# Fitting a minibinder to a putative acetyltransferase

The starting design is a helical minibinder of 73 residues that rests its second helix, fourth helix and C-terminal tail against a putative acetyltransferase from Halomonadaceae. Every structure and binding outcome described here is computed, not measured.

Target sequence: MLQCRVRGGTSRDIPAMASLWLEASCEAHDFVPDTFWHSQRSAMQEAYLPSAENYIYEQEGDIKGFVSLHEATLAALFVTPMSQNQGIGRALLDHAKSLRPMLELHVYRKNAGAVRFYEVNGFVIVGESEDTHTGEPEWFMRFG

Starting design: QSLKERLLAIAERTDFDAEMFERLYNASPDSEDELRRIAREFGKDPENLSDEEGLRVIKEFFKRMLQMMGAAQ

Computed backbone of the complex, before any changes:
């Protein structure tokens, strides 16, 4: 059962989560320069991840993905590129749904795969926005 | 007193996580501009925020800064 491998993240997991986030972001968001993602690594590791409620998908001692929550916001959901399309993202999302009656997120419109993933998993587009740091258009999506 | 210092004081008075606010503020050189933008988007003067208004600004700032993490699959 894939969800059985989900556990709470600790401070010891943060460097691995930041590395996973960087790798996955550079691949999934290739419409944004890699230099932007690299420039955010320190903030991700030292501020964003410690400020969030983190849950880890772990297999054989390796972190394969994580989800980060803040109140009703699904702030992050990332799976290693090598382990994508194996149900890990859904397992992490199901865990987040079990913790919140409602979830909201922003996703880049150019990341069609992520948009489809959230739609198949019960999210609906409820608004539009723009990421002020990258200038990229986003969908605002809601579950519940 | 700077905007950062005023908002830190508001976080302390409202029992909000002031240490985490400061950590997120320091994560980006654009944080002060973003806080001012949020206040103005709420129709408020960044230089003259009540405790309720300031807390609202801080909470929106947390939300926006954590959205930088992204929700990619």
């Amino acid at each position: 059962m894939l969800q059985c491998r989900v556990r709470g993240g600790t401070s010891r997991d943060i460097p691995a989560m930041a590395s996973l986030w960087l790798e996955a972001s550079c691949e999934a968001h290739d419409f944004v320069p890699d230099t932007f993602w690299h420039s955010q690594r320190s903030a991700m590791q030292e501020a964003y991840l410690p400020s969030a409620e983190n849950y880890i998908y772990e297999q054989e001692g390796d972190i394969k993905g994580f989800v980060s929550l803040h109140e009703a916001t699904l702030a992050a959901l990332f799976v290693t590129p090598m382990s994508q399309n194996q149900g890990i993202g859904r397992a992490l999302l199901d865990h987040a749904k079990s913790l919140r009656p409602m979830l909201e997120l922003h996703v880049y419109r150019k990341n069609a795969g992520a948009v489809r993933f959230y739609e198949v998993n019960g999210f609906v587009i409820v608004g539009e926005s723009e990421d002020t740091h990258t200038g990229e258009p986003e969908w605002f999506m809601r579950f519940g | 007193q700077s905007l950062k210092e005023r908002l830190l004081a508001i976080a302390e008075r409202t029992d909000f996580d002031a240490e985490m606010f400061e950590r997120l503020y320091n994560a980006s050189p654009d944080s002060e501009d973003e806080l001012r933008r949020i206040a103005r988007e709420f129709g408020k003067d960044p230089e003259n925020l009540s405790d309720e208004e300031g807390l609202r600004v801080i909470k929106e700032f947390f939300k926006r800064m954590l959205q930088m993490m992204g929700a990619a699959q």

On binder helix 2, Met20, Arg23, Leu24 and Ala27 lie along the target helix spanning Glu46 to Ser51. On helix 4, Met65, Leu66, Met68 and Met69 gather around target Tyr48. In the tail, the backbones of Gly70 and Ala71 form hydrogen bonds with target Ala75 and Tyr118, respectively.

Each mutant is compared with its parent, the best design so far. All changes are in the binder.

## The helices and the start of the tail

What happens when p.Arg23Val, p.Phe62Glu, p.Leu66Ala and p.Ala71Ser are combined?

Prediction: The mutant is less likely to bind, by the model, and cannot be placed reliably. In the parent, Arg23 lies against target Glu46 and Ala47, and Leu66 against target Tyr48 and His70. Shortening both may strip away useful packing, though no single change can be blamed.

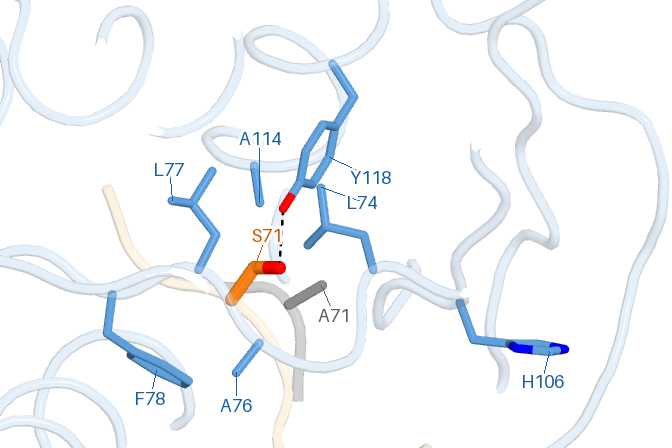
The p.Ala71Ser site, with the old side chain gray, the new one orange, and target residues including Leu74, Ala76 and Tyr118 blue. Each close-up shows one of several predicted models, with close polar atoms joined by dashes; the discussion ignores those that don't recur across predictions.

How does the starting design respond to p.Arg23His, p.Phe62Arg, p.Gln67Met and p.Ala71Asp?

Prediction: The set is predicted to be harmful, and its placement is uncertain. Binder Ala71 normally sits against target Tyr118, where the charge of an aspartate could be costly to bury. The other changes may also contribute.

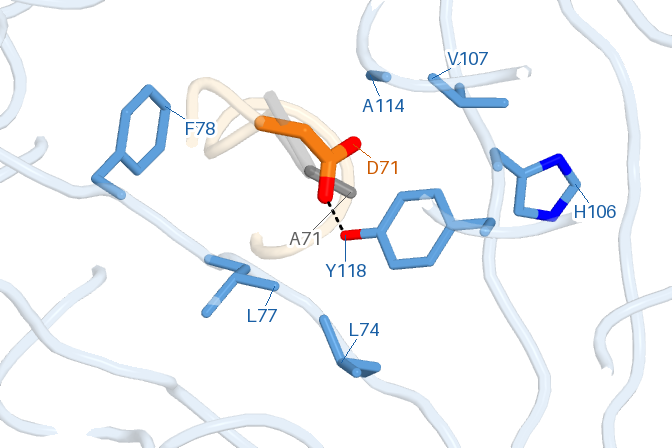
The p.Ala71Asp site with target Leu74, Val107 and Tyr118.

What do p.Met20His, p.Gln67Arg and p.Met68His do together?

Prediction: They bring a predicted gain, and this mutant becomes the parent. Met20 lies against target Pro50 and Ser51, whereas His20 keeps the Ser51 contact and hydrogen-bonds to the Pro50 backbone. Arg67 stays against target His106, as glutamine does, and adds a salt bridge to target Glu138. His68 retains the contacts with target Tyr48 and His133 and hydrogen-bonds to the latter. Adding polar partners while preserving packing plausibly explains the result.

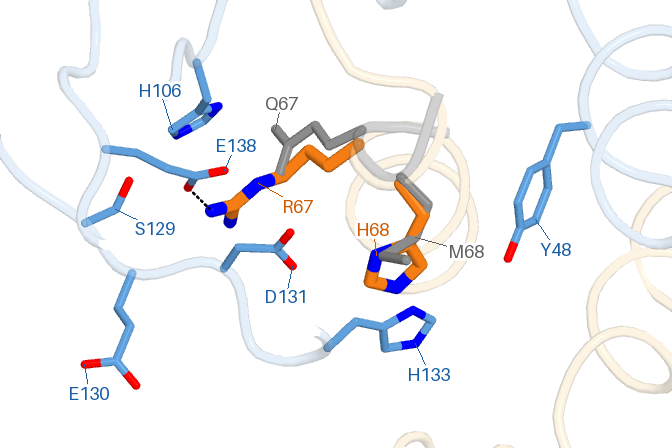
The p.Met68His and p.Gln67Arg sites with target Tyr48, His106, His133 and Glu138.

What follows from p.Leu24Ala, p.Ala27Asn, p.Phe62Asn and p.Gln73Leu in this parent?

Prediction: A large predicted loss follows, with no dependable pose. The parent's Leu24 covers target Ala47, Tyr48 and Ser51, while Phe62 leans on target His70. Losing these hydrophobic side chains may loosen both helices at once.

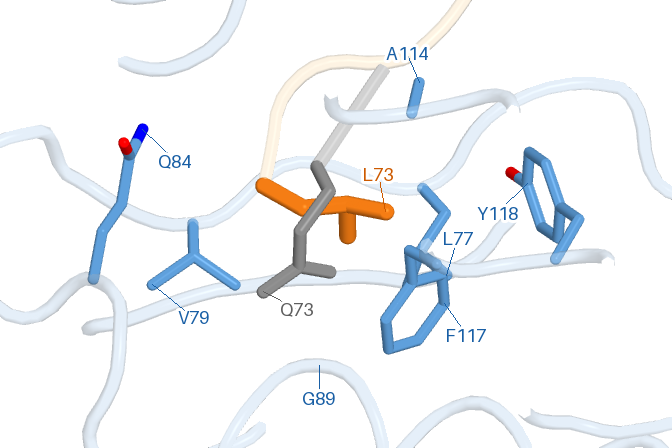
The p.Gln73Leu site with target Gln84, Ala114 and Phe117.

What does the reversion p.Arg67Gln do alone?

Prediction: It is predicted to be neutral, and the parent keeps Arg67. Glutamine gives up the salt bridge to target Glu138 but still touches target His106 and now hydrogen-bonds to it. Binder Gln73 also gains a hydrogen bond to target Gln84. The salt bridge thus seems replaceable, which suggests that the earlier gain owes more to one or both histidines.

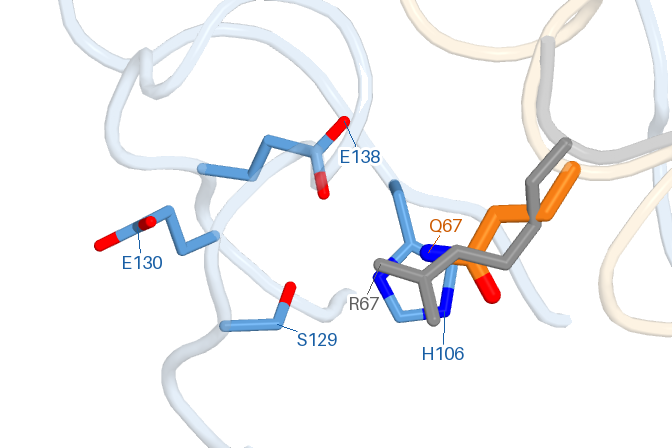
The p.Arg67Gln site with target His106, Ser129 and Glu138.

## The tail and the surface around target His70

How do p.His20Phe, p.Leu66Phe and p.Gly70Asn fare?

Prediction: The mutant comes out far behind in the prediction, without a trustworthy placement. Phenylalanine cannot reproduce the hydrogen bond from His20 to target Pro50. The parent's Gly70 pairs with the backbone of target Ala75, a close approach that a side chain might obstruct. This mutant cannot separate the effects of its three changes.

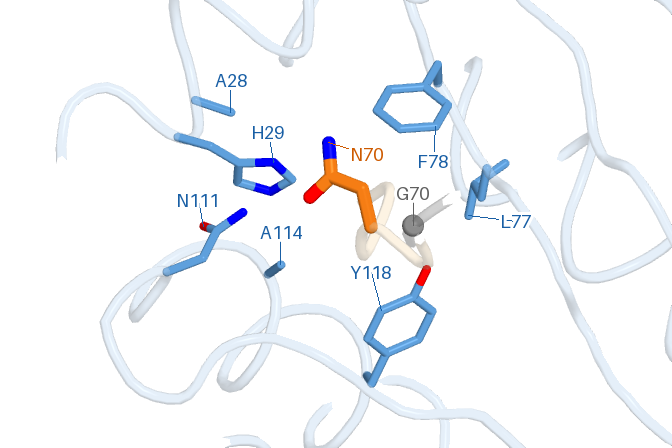
The p.Gly70Asn site, with the mutant laid onto the parent's pose, alongside target His29, Leu77, Phe78 and Tyr118.

What is the effect of p.Ala72Gly?

Prediction: It is predicted to be beneficial and is carried forward. Ala72 makes a backbone hydrogen bond with target Leu77 and rests on target Phe78, whereas Gly72 only grazes these and nearby residues. The contacts do not explain the gain, although glycine's flexibility might ease strain in the tail.

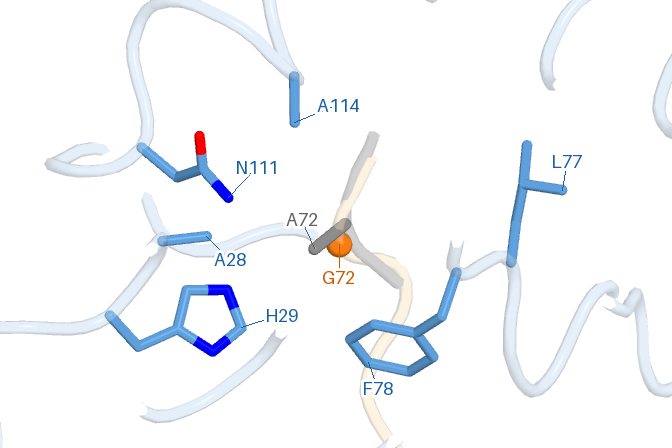
The p.Ala72Gly site with target His29, Leu77 and Phe78.

Where do p.Phe16Tyr, p.Phe42Met, p.Leu66Phe and p.Gln73Arg take the design?

Prediction: The mutant is more likely to bind, by the model, and becomes the parent. Phe16 has no lasting target contact, but Tyr16, with its added hydroxyl, touches and hydrogen-bonds to target Glu71. Phe66 keeps leucine's contacts with target Tyr48, Ser51 and His70 and extends to Ala52 and Ala75. Arg73 trades glutamine's contact with target Phe117 for Ala114 and pairs with the Leu77 backbone. Position 42 has no regular partner before or after.

Nearby, binder Asp17 gains a hydrogen bond to target His70, His20 moves its bond from target Pro50 to Ser51, and Arg23 loses one to target Glu46. The credit belongs to the set as a whole.

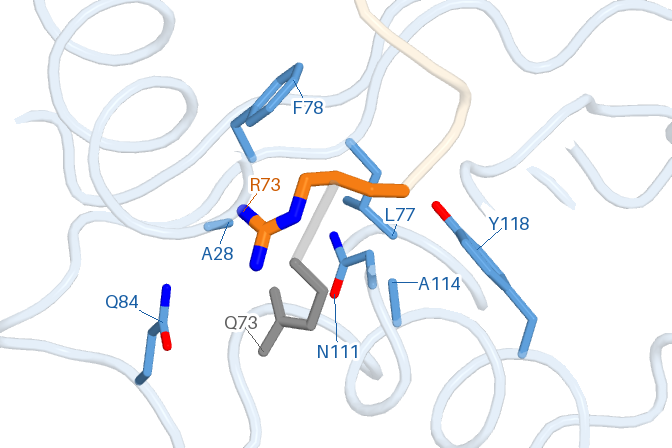
The p.Gln73Arg site, with the old binder laid onto the new pose, alongside target Leu77, Gln84 and Ala114.

What does p.Thr14Leu do?

Prediction: It is predicted to be harmless but offers no advantage, so Thr14 stays. Neither side chain at this helix 1 position engages the target consistently, which probably explains why swapping polar for hydrophobic matters little.

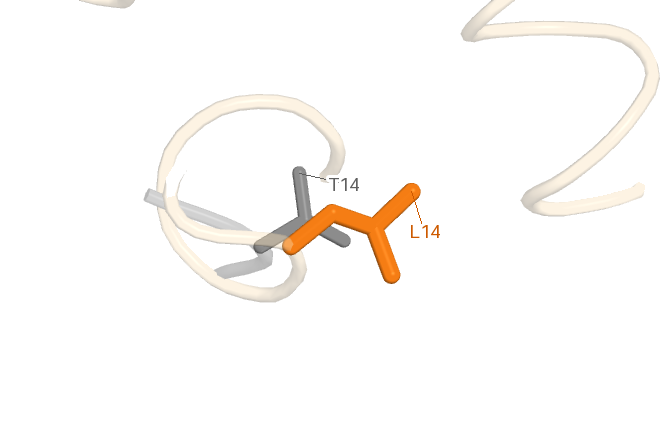
The p.Thr14Leu site, with no target residue near enough to draw.

## Helix 4 and target Tyr48

What comes of p.Asp17Pro, p.Ala18Pro, p.Met65Ala and p.His68Met?

Prediction: The mutant comes out ahead in the prediction, and all four changes are kept. Met68 gives up histidine's hydrogen bond to target Tyr48, but still lies against Tyr48 and His133 and also reaches target Phe36 and Gln40. Ala65 only brushes Tyr48, against which Met65 packs. Binder Ala27 now meets that tyrosine, and Gly70 regains its backbone bond to target Ala75.

Neither proline holds a target contact, and the bond from Asp17 to target His70 disappears. The prolines may stiffen the entry to helix 2, but their effect cannot be separated from the repacking.

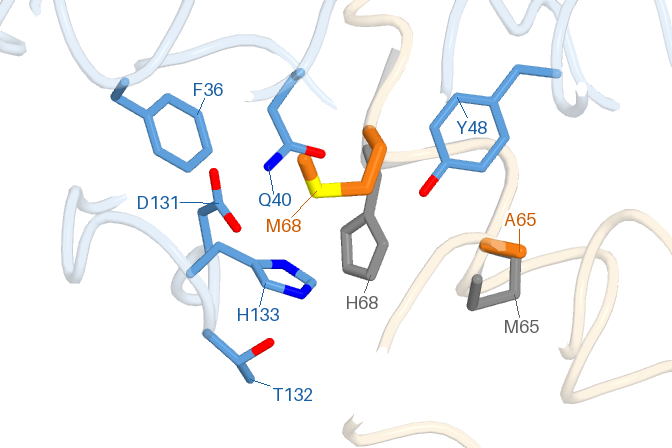
The p.His68Met and p.Met65Ala sites with target Phe36, Gln40, Tyr48 and His133.

How does this parent respond to p.Phe62His, p.Ala65Trp and p.Gly70Tyr?

Prediction: The combination is predicted to be strongly deleterious, and no reliable complex emerges. Large rings replace Ala65, beside target Tyr48, and Gly70, paired with target Ala75. Crowding is a reasonable guess, and it fits the earlier mutant containing Asn70. The change at 62 may also disturb packing against target His70.

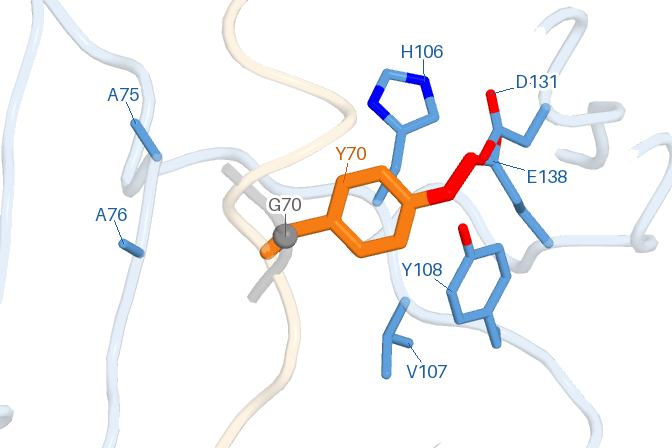
The p.Gly70Tyr site with target Ala75, Ala76 and His106.

What about p.Leu24Phe, p.Ala65Leu, p.Arg67Pro and p.Met68Leu?

Prediction: The result is a large predicted loss, with the binder's position unresolved. Proline cannot supply Arg67's polar links to target Ser129 and Glu138, and it may distort helix 4, which the tolerated glutamine would not. The other three changes all reshape side chains around target Tyr48.

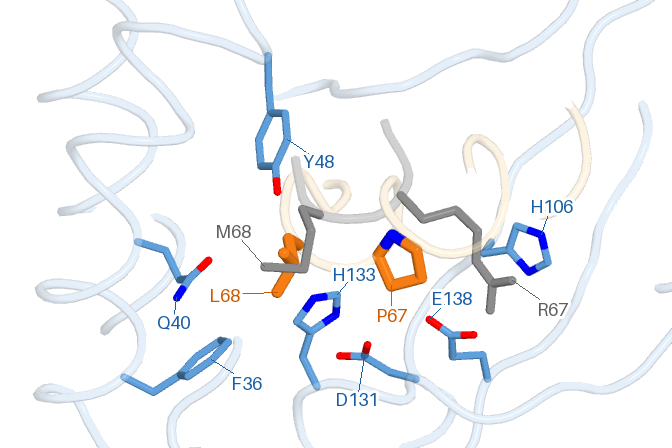
The p.Met68Leu and p.Arg67Pro sites with target Phe36, Tyr48, His106 and Glu138.

What happens with p.Phe66Leu alone?

Prediction: It is predicted to be harmful, so Phe66 stays. Leucine holds on to target Tyr48 and His70 but loses Ser51, Ala52 and Ala75, and binder Arg67 loses its bond to target Ser129. This isolates a preference for phenylalanine in this parent, probably because the broad ring fills the site more fully. It also suggests that the earlier loss with Phe66 stems from its companions, Phe20 or Asn70.

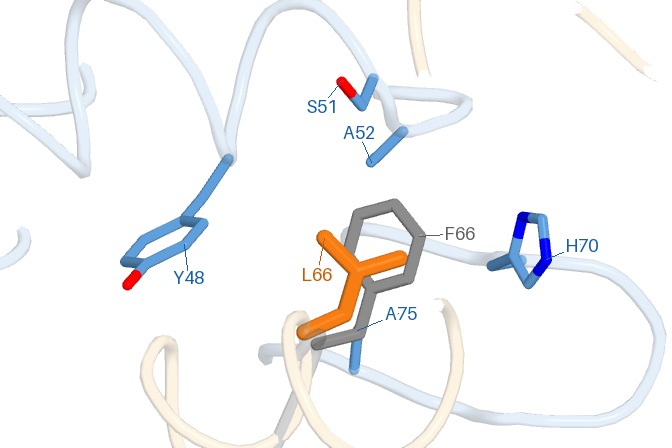
The p.Phe66Leu site with target Tyr48, Ser51, Ala52, His70 and Ala75.

And what happens with p.Phe66Tyr?

Prediction: The mutant is much less likely to bind, by the model. Tyrosine keeps most of phenylalanine's contacts and hydrogen-bonds to the backbone of target Ser51, but no longer rests against Tyr48. Accommodating the hydroxyl may pull the ring out of position, so a new hydrogen bond need not repay lost packing.

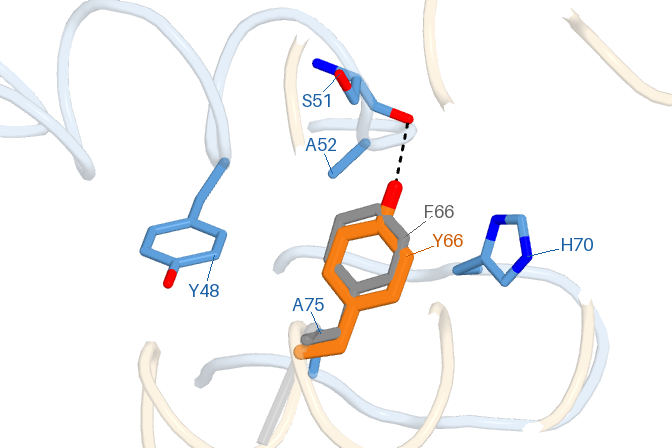
The p.Phe66Tyr site with target Tyr48, Ser51, Ala52, His70 and Ala75.

## Helix 2 and the tail beside target Tyr118

How do p.Tyr16Asn, p.Leu24Met and p.Ala71Leu compare with the parent?

Prediction: They come out far behind in the prediction. Asn16 loses tyrosine's hydrogen bonds to target His70 and Glu71. Met24 keeps target Tyr48 and Ser51 and adds Ala47. Leu71 reaches beyond alanine's partners to target Leu74, Ala76 and Val107, but its backbone bond switches from Tyr118 to His29. The lost loop contacts or a displaced tail may outweigh the added packing.

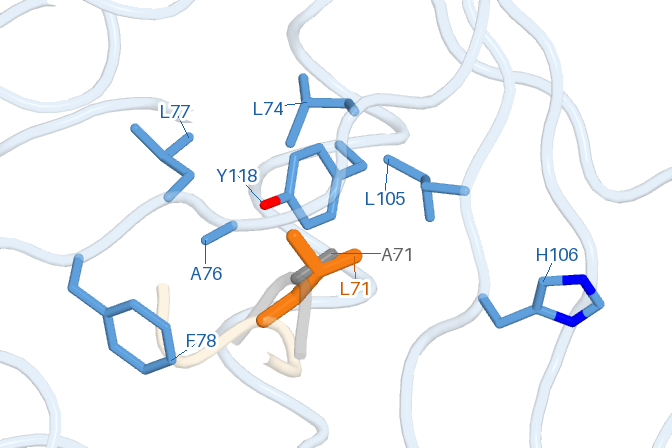
The p.Ala71Leu site with target Leu74, Ala76, Leu105 and Tyr118.

What results from p.Leu24Ser, p.Ala27Val, p.Lys63Arg and p.Gly72Tyr?

Prediction: The set is predicted to be very harmful, and the parent stands. Ser24 gives up nearly all of leucine's packing against target Tyr48 and Ser51. The other positions gain contacts: Val27 with target Ala43 and Ala47, Arg63 with target Thr73 and His106, and Tyr72 with target Leu77, Phe117 and Tyr118. However, the binder shifts, and Tyr16 loses its bond to target Glu71. The larger side chains may find their partners at the expense of the overall fit.

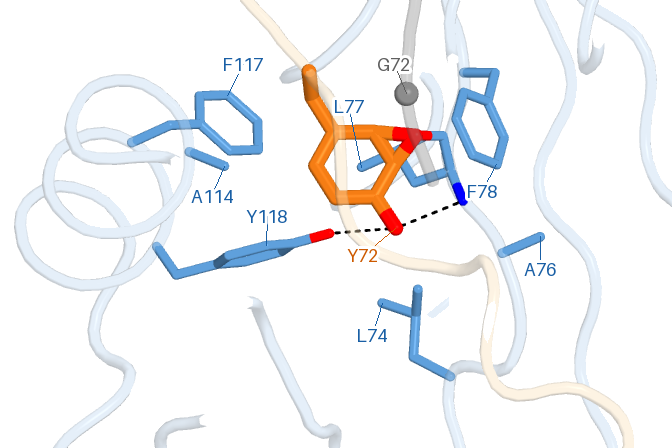
The p.Gly72Tyr site, with the old binder laid onto the new pose, alongside target Leu77, Phe117 and Tyr118.

## The whole interface

The best design is the parent produced by p.Asp17Pro, p.Ala18Pro, p.Met65Ala and p.His68Met, which also inherits Tyr16, His20, Met42, Phe66, Arg67, Gly72 and Arg73. It comes out far ahead of the start in the prediction, with a confidently modelled interface.

Final design: QSLKERLLAIAERTDYPPEHFERLYNASPDSEDELRRIAREMGKDPENLSDEEGLRVIKEFFKRAFRMMGAGR

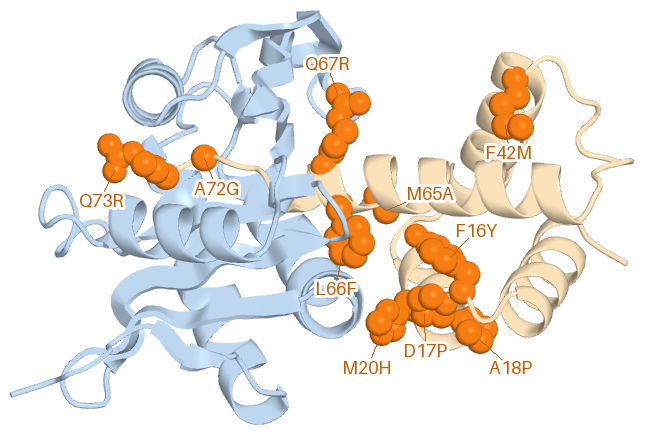
The final complex, with the target pale blue, the binder pale orange, and side chains that differ from the start as orange spheres.

The predictions favor a hydrophobic cluster around target Tyr48, built from binder Leu24, Ala27, Phe66, Met68 and Met69. The clearest preference is at 66, where phenylalanine beats leucine and far outperforms tyrosine. Met69 is deeply engaged but never varied, and every mutant replacing Leu24 falls far behind, always alongside other changes.

At the edges, the favored design has Tyr16 hydrogen-bonding to target His70 and Glu71, Phe62 against target His70, and His20 beside target Ser51. Position 67 accepts arginine or glutamine next to target His106.

In the tail, the predictions favor small residues: Gly70 paired with target Ala75, Ala71 against target Tyr118, and Gly72, the only one tested alone. They argue against a hydroxyl on the ring at 66 and, less certainly, against proline at 67 and bulk or charge at positions 70 to 72.